Biochemist: The target is the flagellar protein FliT from Gammaproteobacteria: MSVIPASFTSLVRTRRSLEKAYQSGDWESVREVDVLLGDCLNRAFDDSDRDTTVLIEELEKVLRLYANIVSTLPVQGVAADLKIGNTLQNNPPLD

The starting antibody Fv is: VH: QVQLQQSGPRLVRPSQTLSLTCAISGDSVTSSTAAWSWIRQSPSRGLEWLGRTSYRSRWRNDYAVSVKSRITVNPDTSRNQFTLQLNSVTPEDTALYYCARDDLIKDALDIWGQGTLVTVSS VL: QSALTQPASVSGSPGQSITISCTGTSSDNDDDAMFSWYQQHPDKAPKVLLYENSSRASGVSSRFSGSKSGNTASLTISGLQAEDQADYHCSSGPFDSPRVFGGGTKLTVL

The predicted pose of the binder on its target:
Amino acid sequence: MSVIPASFTSLVRTRRSLEKAYQSGDWESVREVDVLLGDCLNRAFDDSDRDTTVLIEELEKVLRLYANIVSTLPVQGVAADLKIGNTLQNNPPLD
Amino acid sequence: QVQLQQSGPRLVRPSQTLSLTCAISGDSVTSSTAAWSWIRQSPSRGLEWLGRTSYRSRWRNDYAVSVKSRITVNPDTSRNQFTLQLNSVTPEDTALYYCARDDLIKDALDIWGQGTLVTVSS
Amino acid sequence: QSALTQPASVSGSPGQSITISCTGTSSDNDDDAMFSWYQQHPDKAPKVLLYENSSRASGVSSRFSGSKSGNTASLTISGLQAEDQADYHCSSGPFDSPRVFGGGTKLTVL
């Protein structure tokens, strides 16, 4: 019955882009993709055609990726600047 | 309604700099989900993406390899516009130039300017 | 994607269905490839028809549909009408890569 929504495909592409930037040590791209990932998450969760089970599985991959990023950053300030949409910590937007 | 309005000279002499402006209404040049692109079109090459500027945590410019050494795309936040500069033009740069909004999430050019025909000749 | 290949022209009669192909070079993540399609009438700017392979832009007729298989996107126009006579361009350009266009396809309705 279920068709994979385009919003979910975009979320997966964006997570993979974040992973690529992280693996190459391109921390500026990590910050840039972090912004897009937040918007992709909001879009995917607002999609009335969403498959909630699959979306939660993807969110778990996103959370694991961010845990890795935080644990390996050479400068802790970069992790504090990441503005992911809802789950790394109950942090307000950083100025 | 988001609209893009182009302006700039239509005739440029060889070796000079081609400069075009795209004014944005209904959206912001700093929109985090958008990039602001320049595309040109000629009978021999079809549509050719030239480059874009975008802002998410910093300003980022991306340029096509074919023009990378000659191109600059600059945002202007105070006027809500962005510009194309293409240096050292030749008659092969004669084309119809478009600006467009690139939706970075959907991977689509969803809003286009009206087009500016630029002729490079003596 | 470094290049996209489209047929130079296609034709069809009113009421028929036609399909325009757009093939990229093989890449690491063919399942992640996303294509957009643009319609361009003479002396007009291109207009987005489809994005994300099959999603129609606002105001686009359901006669336009899209699909993707591997690294090949397809635009199908059903119930062909005279006003469909135009150039059709495909494009791909994830935010971390340069955007590329296909060579364009001229559709003639007759």

Numbering is sequential along each chain; H: and L: mark the heavy and light chains, and unprefixed residues are FliT's.

Structural biologist: Nothing here is measured in a lab; the structures and outcomes are all computed predictions.

Biochemist: What does H:Arg56→His + H:Arg60→Ser + H:Ile105→Glu do?

Structural biologist: It is expected to hurt badly. Both arginines lose their salt bridges to Glu32, and an acid replaces the isoleucine lying against Asp39 and Cys40. Lost attraction and new repulsion are plausible causes, but the variant cannot be placed reliably. The starting design stays.

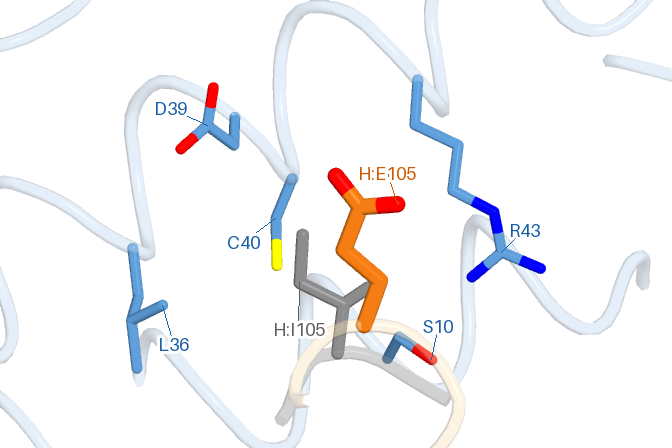
H:Ile105→Glu, laid onto the earlier pose near Asp39 and Cys40, with the old side chain gray, the new one orange and target residues blue. In every panel, a dashed line is a polar contact in that particular model; the text goes by what most predictions agree on, which may be fewer bonds.

Biochemist: And L:Asp31→Gly + L:Asp32→Leu + L:Pro94→Phe?

Structural biologist: This is predicted to stabilize the complex and becomes the best design so far. L:Leu32 gives up a salt bridge to Arg16 but adds Thr9 to its packing against Arg13 and Arg16, while L:Asp30 takes over the bridge. L:Phe94 reaches Thr14 as well as Arg13. L:Gly31, like the aspartate, makes no lasting contact. Broader packing probably helps.

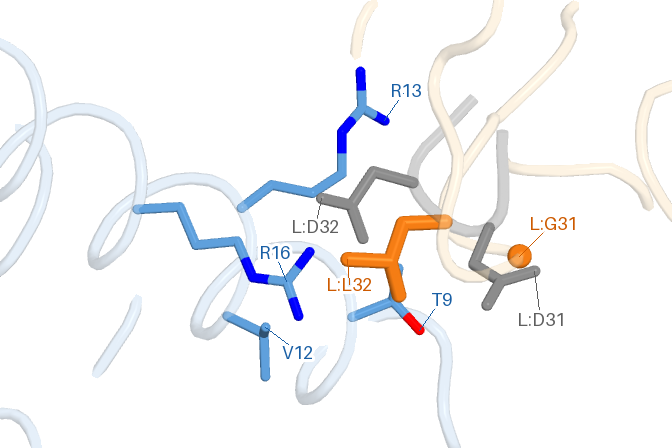
L:Asp32→Leu and L:Asp31→Gly with Thr9, Arg13 and Arg16.

Biochemist: From there, H:Thr33→Ser + H:Ile105→Val + L:Phe94→Asp?

Structural biologist: That variant is far less likely to bind, by the model. In CDR-H3, valine only grazes the target where isoleucine rests on Leu36, Asp39 and Arg43. L:Asp94 trades the ring's packing for a salt bridge to Arg13, apparently a poor exchange. H:Thr33 has little contact to lose.

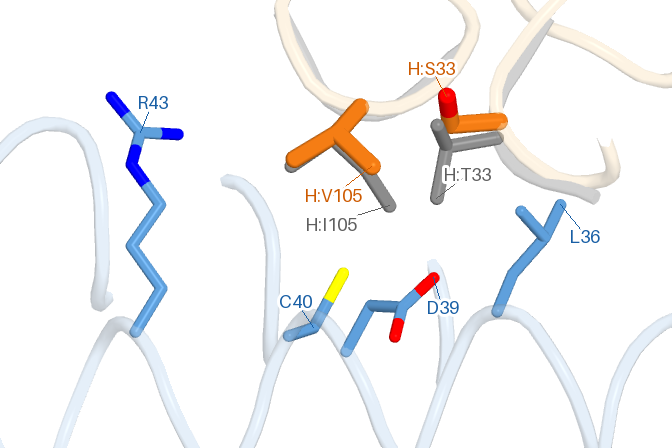
H:Ile105→Val and H:Thr33→Ser with Leu36, Asp39 and Arg43.

Biochemist: What about H:Arg58→His + L:Phe94→Trp + L:Phe95→Met?

Structural biologist: It is predicted to destabilize the complex greatly. Histidine hydrogen-bonds to Glu32 but forfeits salt bridges to Glu28 and Glu32. In CDR-L3, tryptophan swaps Thr14 packing for a hydrogen bond to Ser17, and methionine no longer reaches Ser17 or Val33.

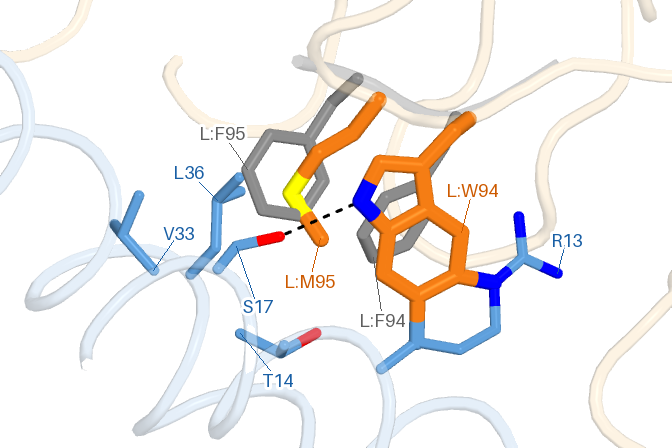
L:Phe95→Met and L:Phe94→Trp with Thr14, Ser17 and Val33.

Biochemist: How does H:Arg60→Ser + L:Leu32→Glu fare?

Structural biologist: The pair is expected to hurt. Serine cannot keep the salt bridge to Glu32. L:Glu32 pairs with Arg16, but L:Asp30 stops doing so and the leucine's packing disappears, so the extra acid seems to buy little.

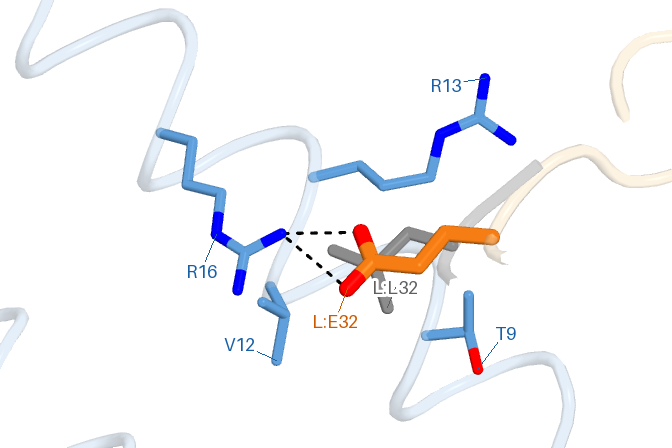
L:Leu32→Glu with Thr9, Arg13 and Arg16.

Biochemist: And the round with L:Asn29→Asp + L:Met34→Gln + L:Pro98→Gly?

Structural biologist: By the model, this is more likely to bind, and all three edits carry forward. In CDR-L1, L:Asp29 forms a salt bridge to Arg13, where asparagine only brushes Arg16. L:Gln34 keeps Thr9 and exchanges Arg13 packing for a hydrogen bond to Ser10. Both plausibly suit this polar, basic patch. Neither residue at L:98 holds a target contact.

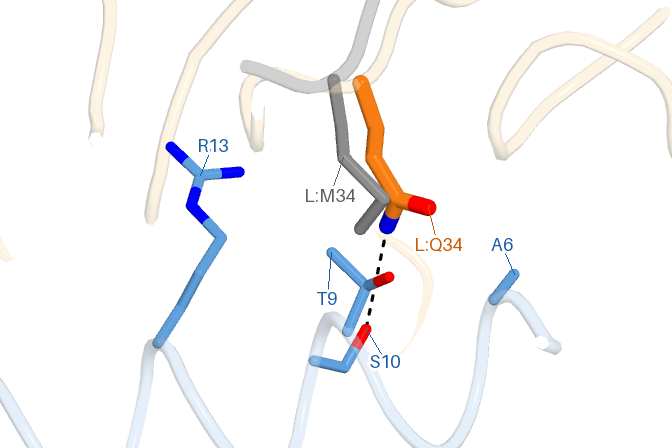
L:Met34→Gln with Thr9, Ser10 and Arg13.

Biochemist: What follows from H:Ser32→Met + H:Arg56→Leu + H:Ile105→Trp?

Structural biologist: A large predicted destabilization. H:Leu56 still touches Glu32 and Leu36, but lacks arginine's salt bridge and its hydrogen bond to the Glu32 backbone. Tryptophan gains Cys40 and loses Leu36, while H:Met32 stays peripheral.

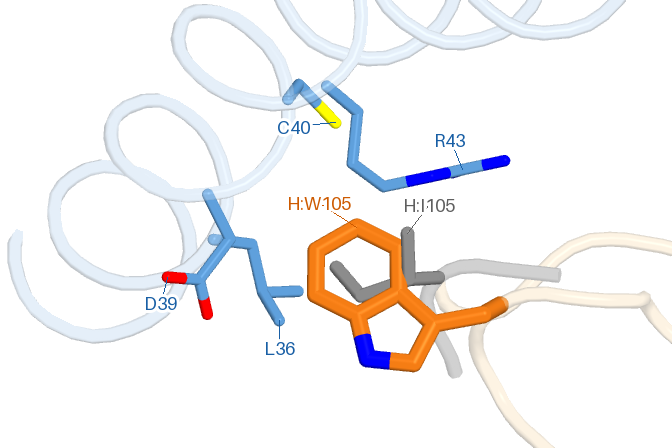
H:Ile105→Trp with Leu36, Asp39 and Cys40.

Biochemist: How about H:Ser57→Thr + H:Ile105→Leu + L:Leu32→Val?

Structural biologist: These are expected to hurt. H:Thr57 settles against Arg31, L:Val32 keeps Thr9 and Arg13, and H:Leu105 replaces Arg43 packing with backbone hydrogen bonds to Ser10 and Arg43. With so much kept or gained, the contacts don't explain the result.

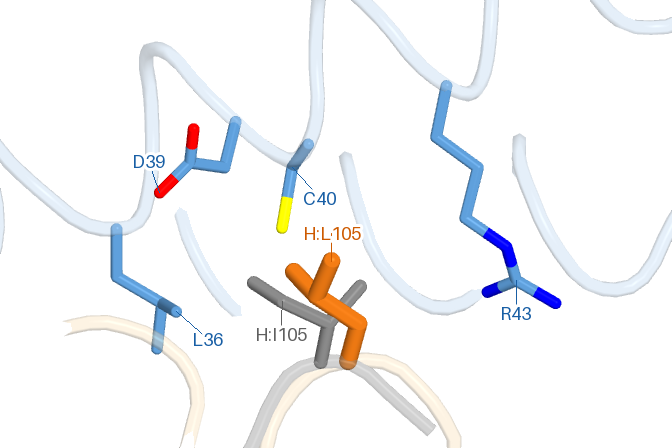
H:Ile105→Leu with Leu36, Asp39 and Arg43.

Biochemist: And H:Ser57→Tyr + L:Gly31→Tyr + L:Gln34→Leu?

Structural biologist: The model makes binding much less likely. L:Leu34 lies against Thr9 and Arg13 but loses the Ser10 hydrogen bond. H:Tyr57 meets Arg31, L:Tyr31 hardly engages, and the Arg16 salt bridge shifts from L:Asp30 to L:Asp29. Losing glycine's flexibility might also disturb the loop.

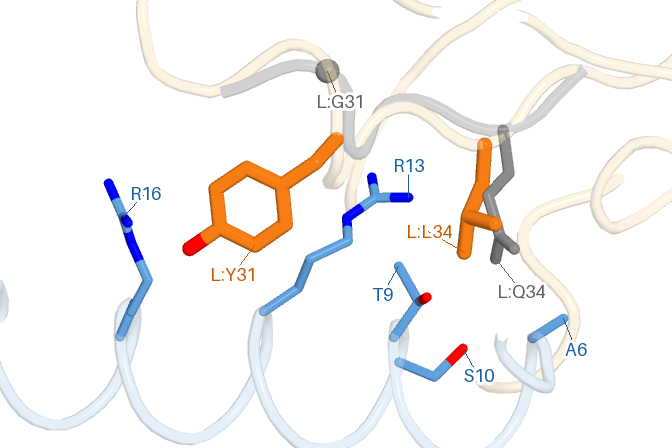
L:Gln34→Leu and L:Gly31→Tyr with Thr9, Ser10 and Arg16.

Biochemist: What of H:Ser57→Ile + L:Gln34→Leu + L:Asp96→Arg?

Structural biologist: It is expected to hurt severely, and no trustworthy pose emerges. H:Ser57 is only marginally involved beforehand, but the light-chain edits replace hydrogen-bond partners of Ser10 and Ser17. Reversing a charge near that basic helix may add to the cost.

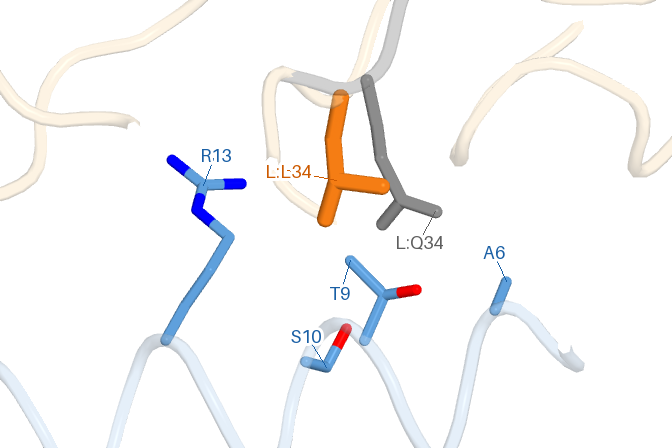
L:Gln34→Leu with Thr9, Ser10 and Arg13.

Biochemist: What happens with H:Arg56→Trp + H:Ser57→His?

Structural biologist: The complex is predicted to be far less stable. The new contacts are too uncertain to describe, but tryptophan cannot reproduce arginine's salt bridge to Glu32, and adjacent rings may crowd CDR-H2.

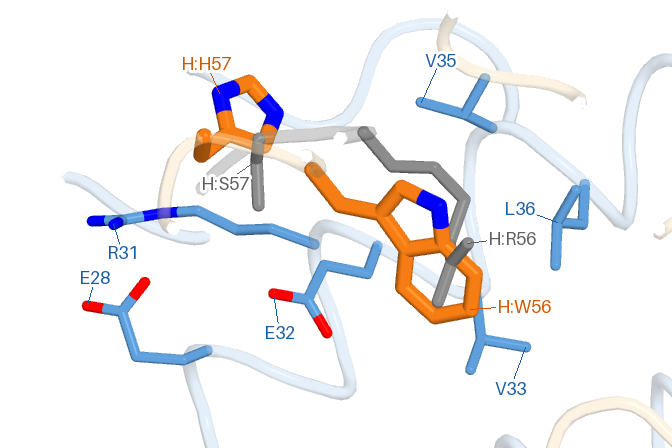
H:Arg56→Trp and H:Ser57→His with Arg31, Glu32 and Leu36.

Biochemist: And H:Ala35→Gly + L:Ser97→Arg?

Structural biologist: This is expected to help, giving a new best design so far. Neither old residue steadily touches FliT, nor does the glycine, and L:Arg97 sits near the like-charged Arg13. The benefit may therefore be indirect: H:Ser57 and H:Arg60 now press against Arg31 and Glu32 respectively, and the L:Gly93 backbone hydrogen-bonds to Arg13, although H:Leu104 leaves Leu36.

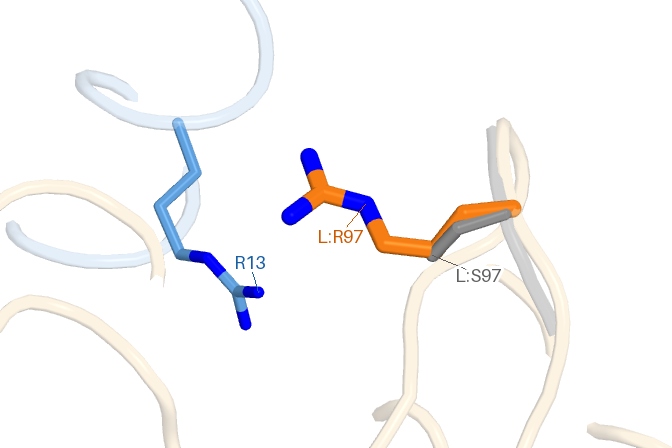
L:Ser97→Arg with Arg13.

Biochemist: How does L:Asp29→Asn + L:Gln34→Phe compare with that?

Structural biologist: It is less likely to bind, by the model. Asparagine drops the salt bridge to Arg13. Phenylalanine spreads over Ala6, Thr9, Ser10 and Arg13, but Ser10 loses its hydrogen bonds with L:Gln34 and L:Glu52. The added contacts apparently fail to compensate.

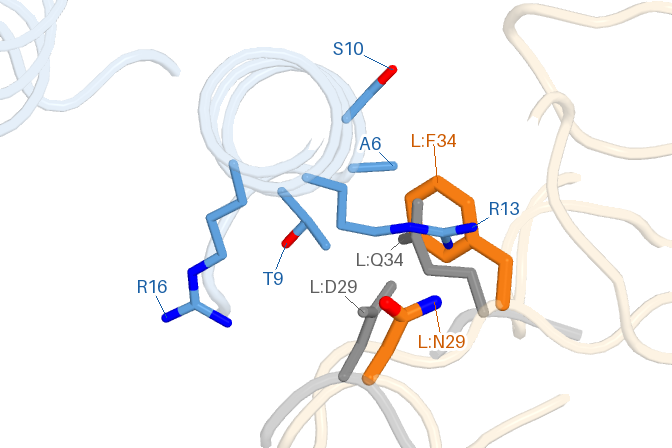
L:Gln34→Phe and L:Asp29→Asn with Ala6, Ser10 and Arg13.

Biochemist: What about H:Arg58→Gly + H:Ile105→Met?

Structural biologist: Together they are predicted to destabilize the complex. Glycine removes the salt bridges to Glu28 and Glu32. Methionine keeps Asp39 and finds Cys40, but abandons Leu36 and Arg43.

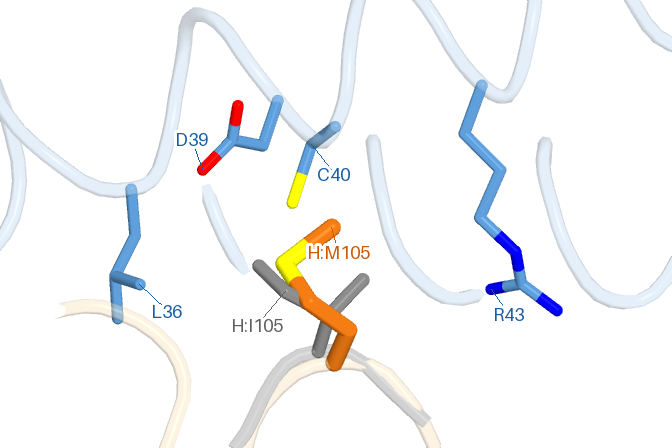
H:Ile105→Met with Leu36, Cys40 and Arg43.

Biochemist: And L:Asp29→Asn + L:Leu32→Asp + L:Phe94→Pro?

Structural biologist: Restoring these starting residues is expected to hurt a great deal. L:Asn29 loses the Arg13 salt bridge, L:Asp32 pairs with Arg16 in place of L:Asp30, and the leucine and phenylalanine packing around Arg13 largely vanishes. That again suggests this patch needs nonpolar cover as well as countercharge.

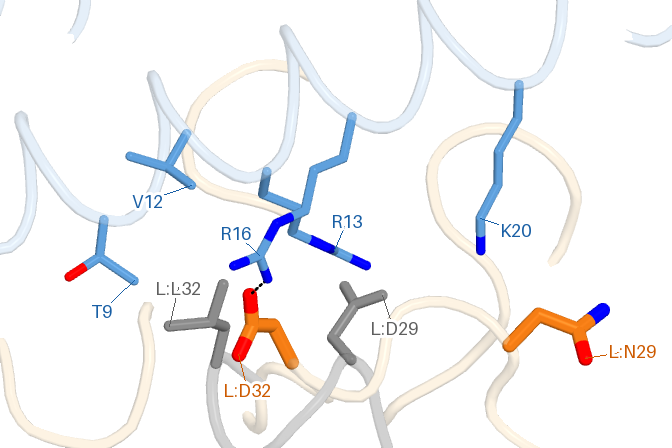
L:Leu32→Asp and L:Asp29→Asn with Arg13, Arg16 and Lys20.

Biochemist: What does H:Arg56→Ile + H:Ser57→Pro + H:Ile105→Thr do?

Structural biologist: Binding becomes far less likely, by the model. H:Ile56 retains some packing but no polar link to Glu32. Proline shifts contact from Arg31 to Glu32 and Val35. H:Thr105 stays on Asp39 and gains a backbone hydrogen bond to Arg43, but no longer packs against that residue or Leu36.

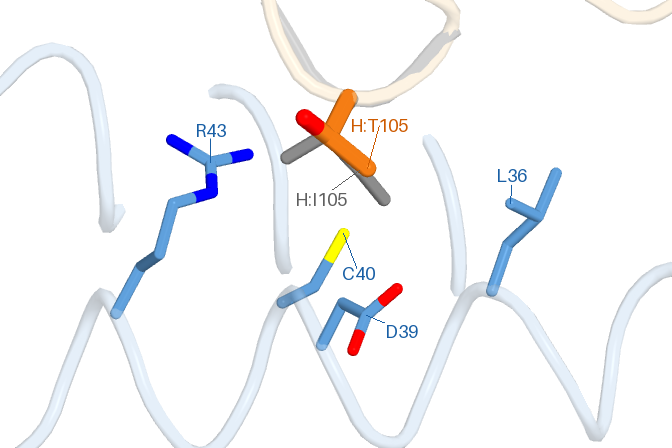
H:Ile105→Thr with Leu36, Asp39 and Arg43.

Biochemist: And the round with H:Arg60→Thr + H:Ile105→Val + L:Asp30→Ser?

Structural biologist: It is predicted to destabilize the complex sharply. Threonine reduces a Glu32 salt bridge to a hydrogen bond, valine keeps only Arg43, and serine gives up the bridge to Arg16.

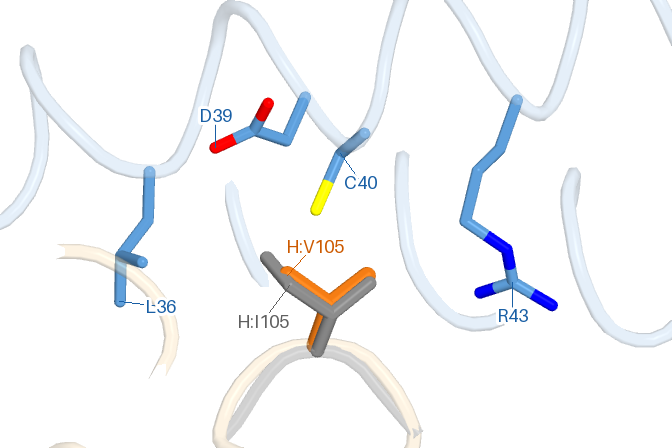
H:Ile105→Val with Leu36, Asp39 and Arg43.

Biochemist: Which design comes out best overall?

Structural biologist: The one carrying H:Ala35→Gly + L:Asn29→Asp + L:Asp31→Gly + L:Asp32→Leu + L:Met34→Gln + L:Pro94→Phe + L:Ser97→Arg + L:Pro98→Gly. By the model, it is far more likely to bind than the start, and its interface is predicted with confidence.

Its sequence is: VH: QVQLQQSGPRLVRPSQTLSLTCAISGDSVTSSTAGWSWIRQSPSRGLEWLGRTSYRSRWRNDYAVSVKSRITVNPDTSRNQFTLQLNSVTPEDTALYYCARDDLIKDALDIWGQGTLVTVSS VL: QSALTQPASVSGSPGQSITISCTGTSSDDDGLAQFSWYQQHPDKAPKVLLYENSSRASGVSSRFSGSKSGNTASLTISGLQAEDQADYHCSSGFFDRGRVFGGGTKLTVL

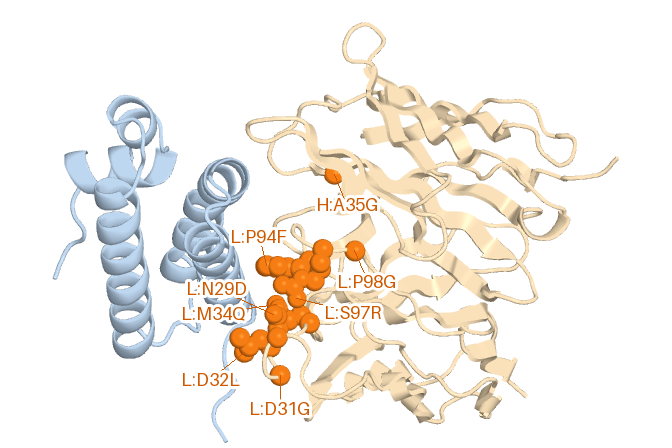
The final complex, with FliT pale blue, the antibody pale orange and side chains that differ from the start as orange spheres.

Biochemist: So what does FliT want from a binder?

Structural biologist: Edits always come in groups here, so individual roles are inferred. Opposite the acidic Glu28 and Glu32, the predictions favor long, positive side chains: H:Arg56, H:Arg58 and H:Arg60. Across Leu36, Asp39 and Arg43, they favor the branched, nonpolar H:Ile105. Every round replacing any of these fares worse.

Around Arg13 and Arg16, they favor the acids L:Asp29 and L:Asp30, combined with nonpolar packing from L:Leu32 and L:Phe94. The ring of L:Phe95 spans from Thr14 and Ser17 to Val33 and Leu36. L:Gln34 and L:Glu52 supply hydrogen bonds to Ser10, and L:Asp96 to Ser17.

The predictions argue against neutralizing the CDR-H2 arginines, putting leucine or phenylalanine in place of L:Gln34, or trading the packing at L:32 and L:94 for acids, even when a salt bridge forms.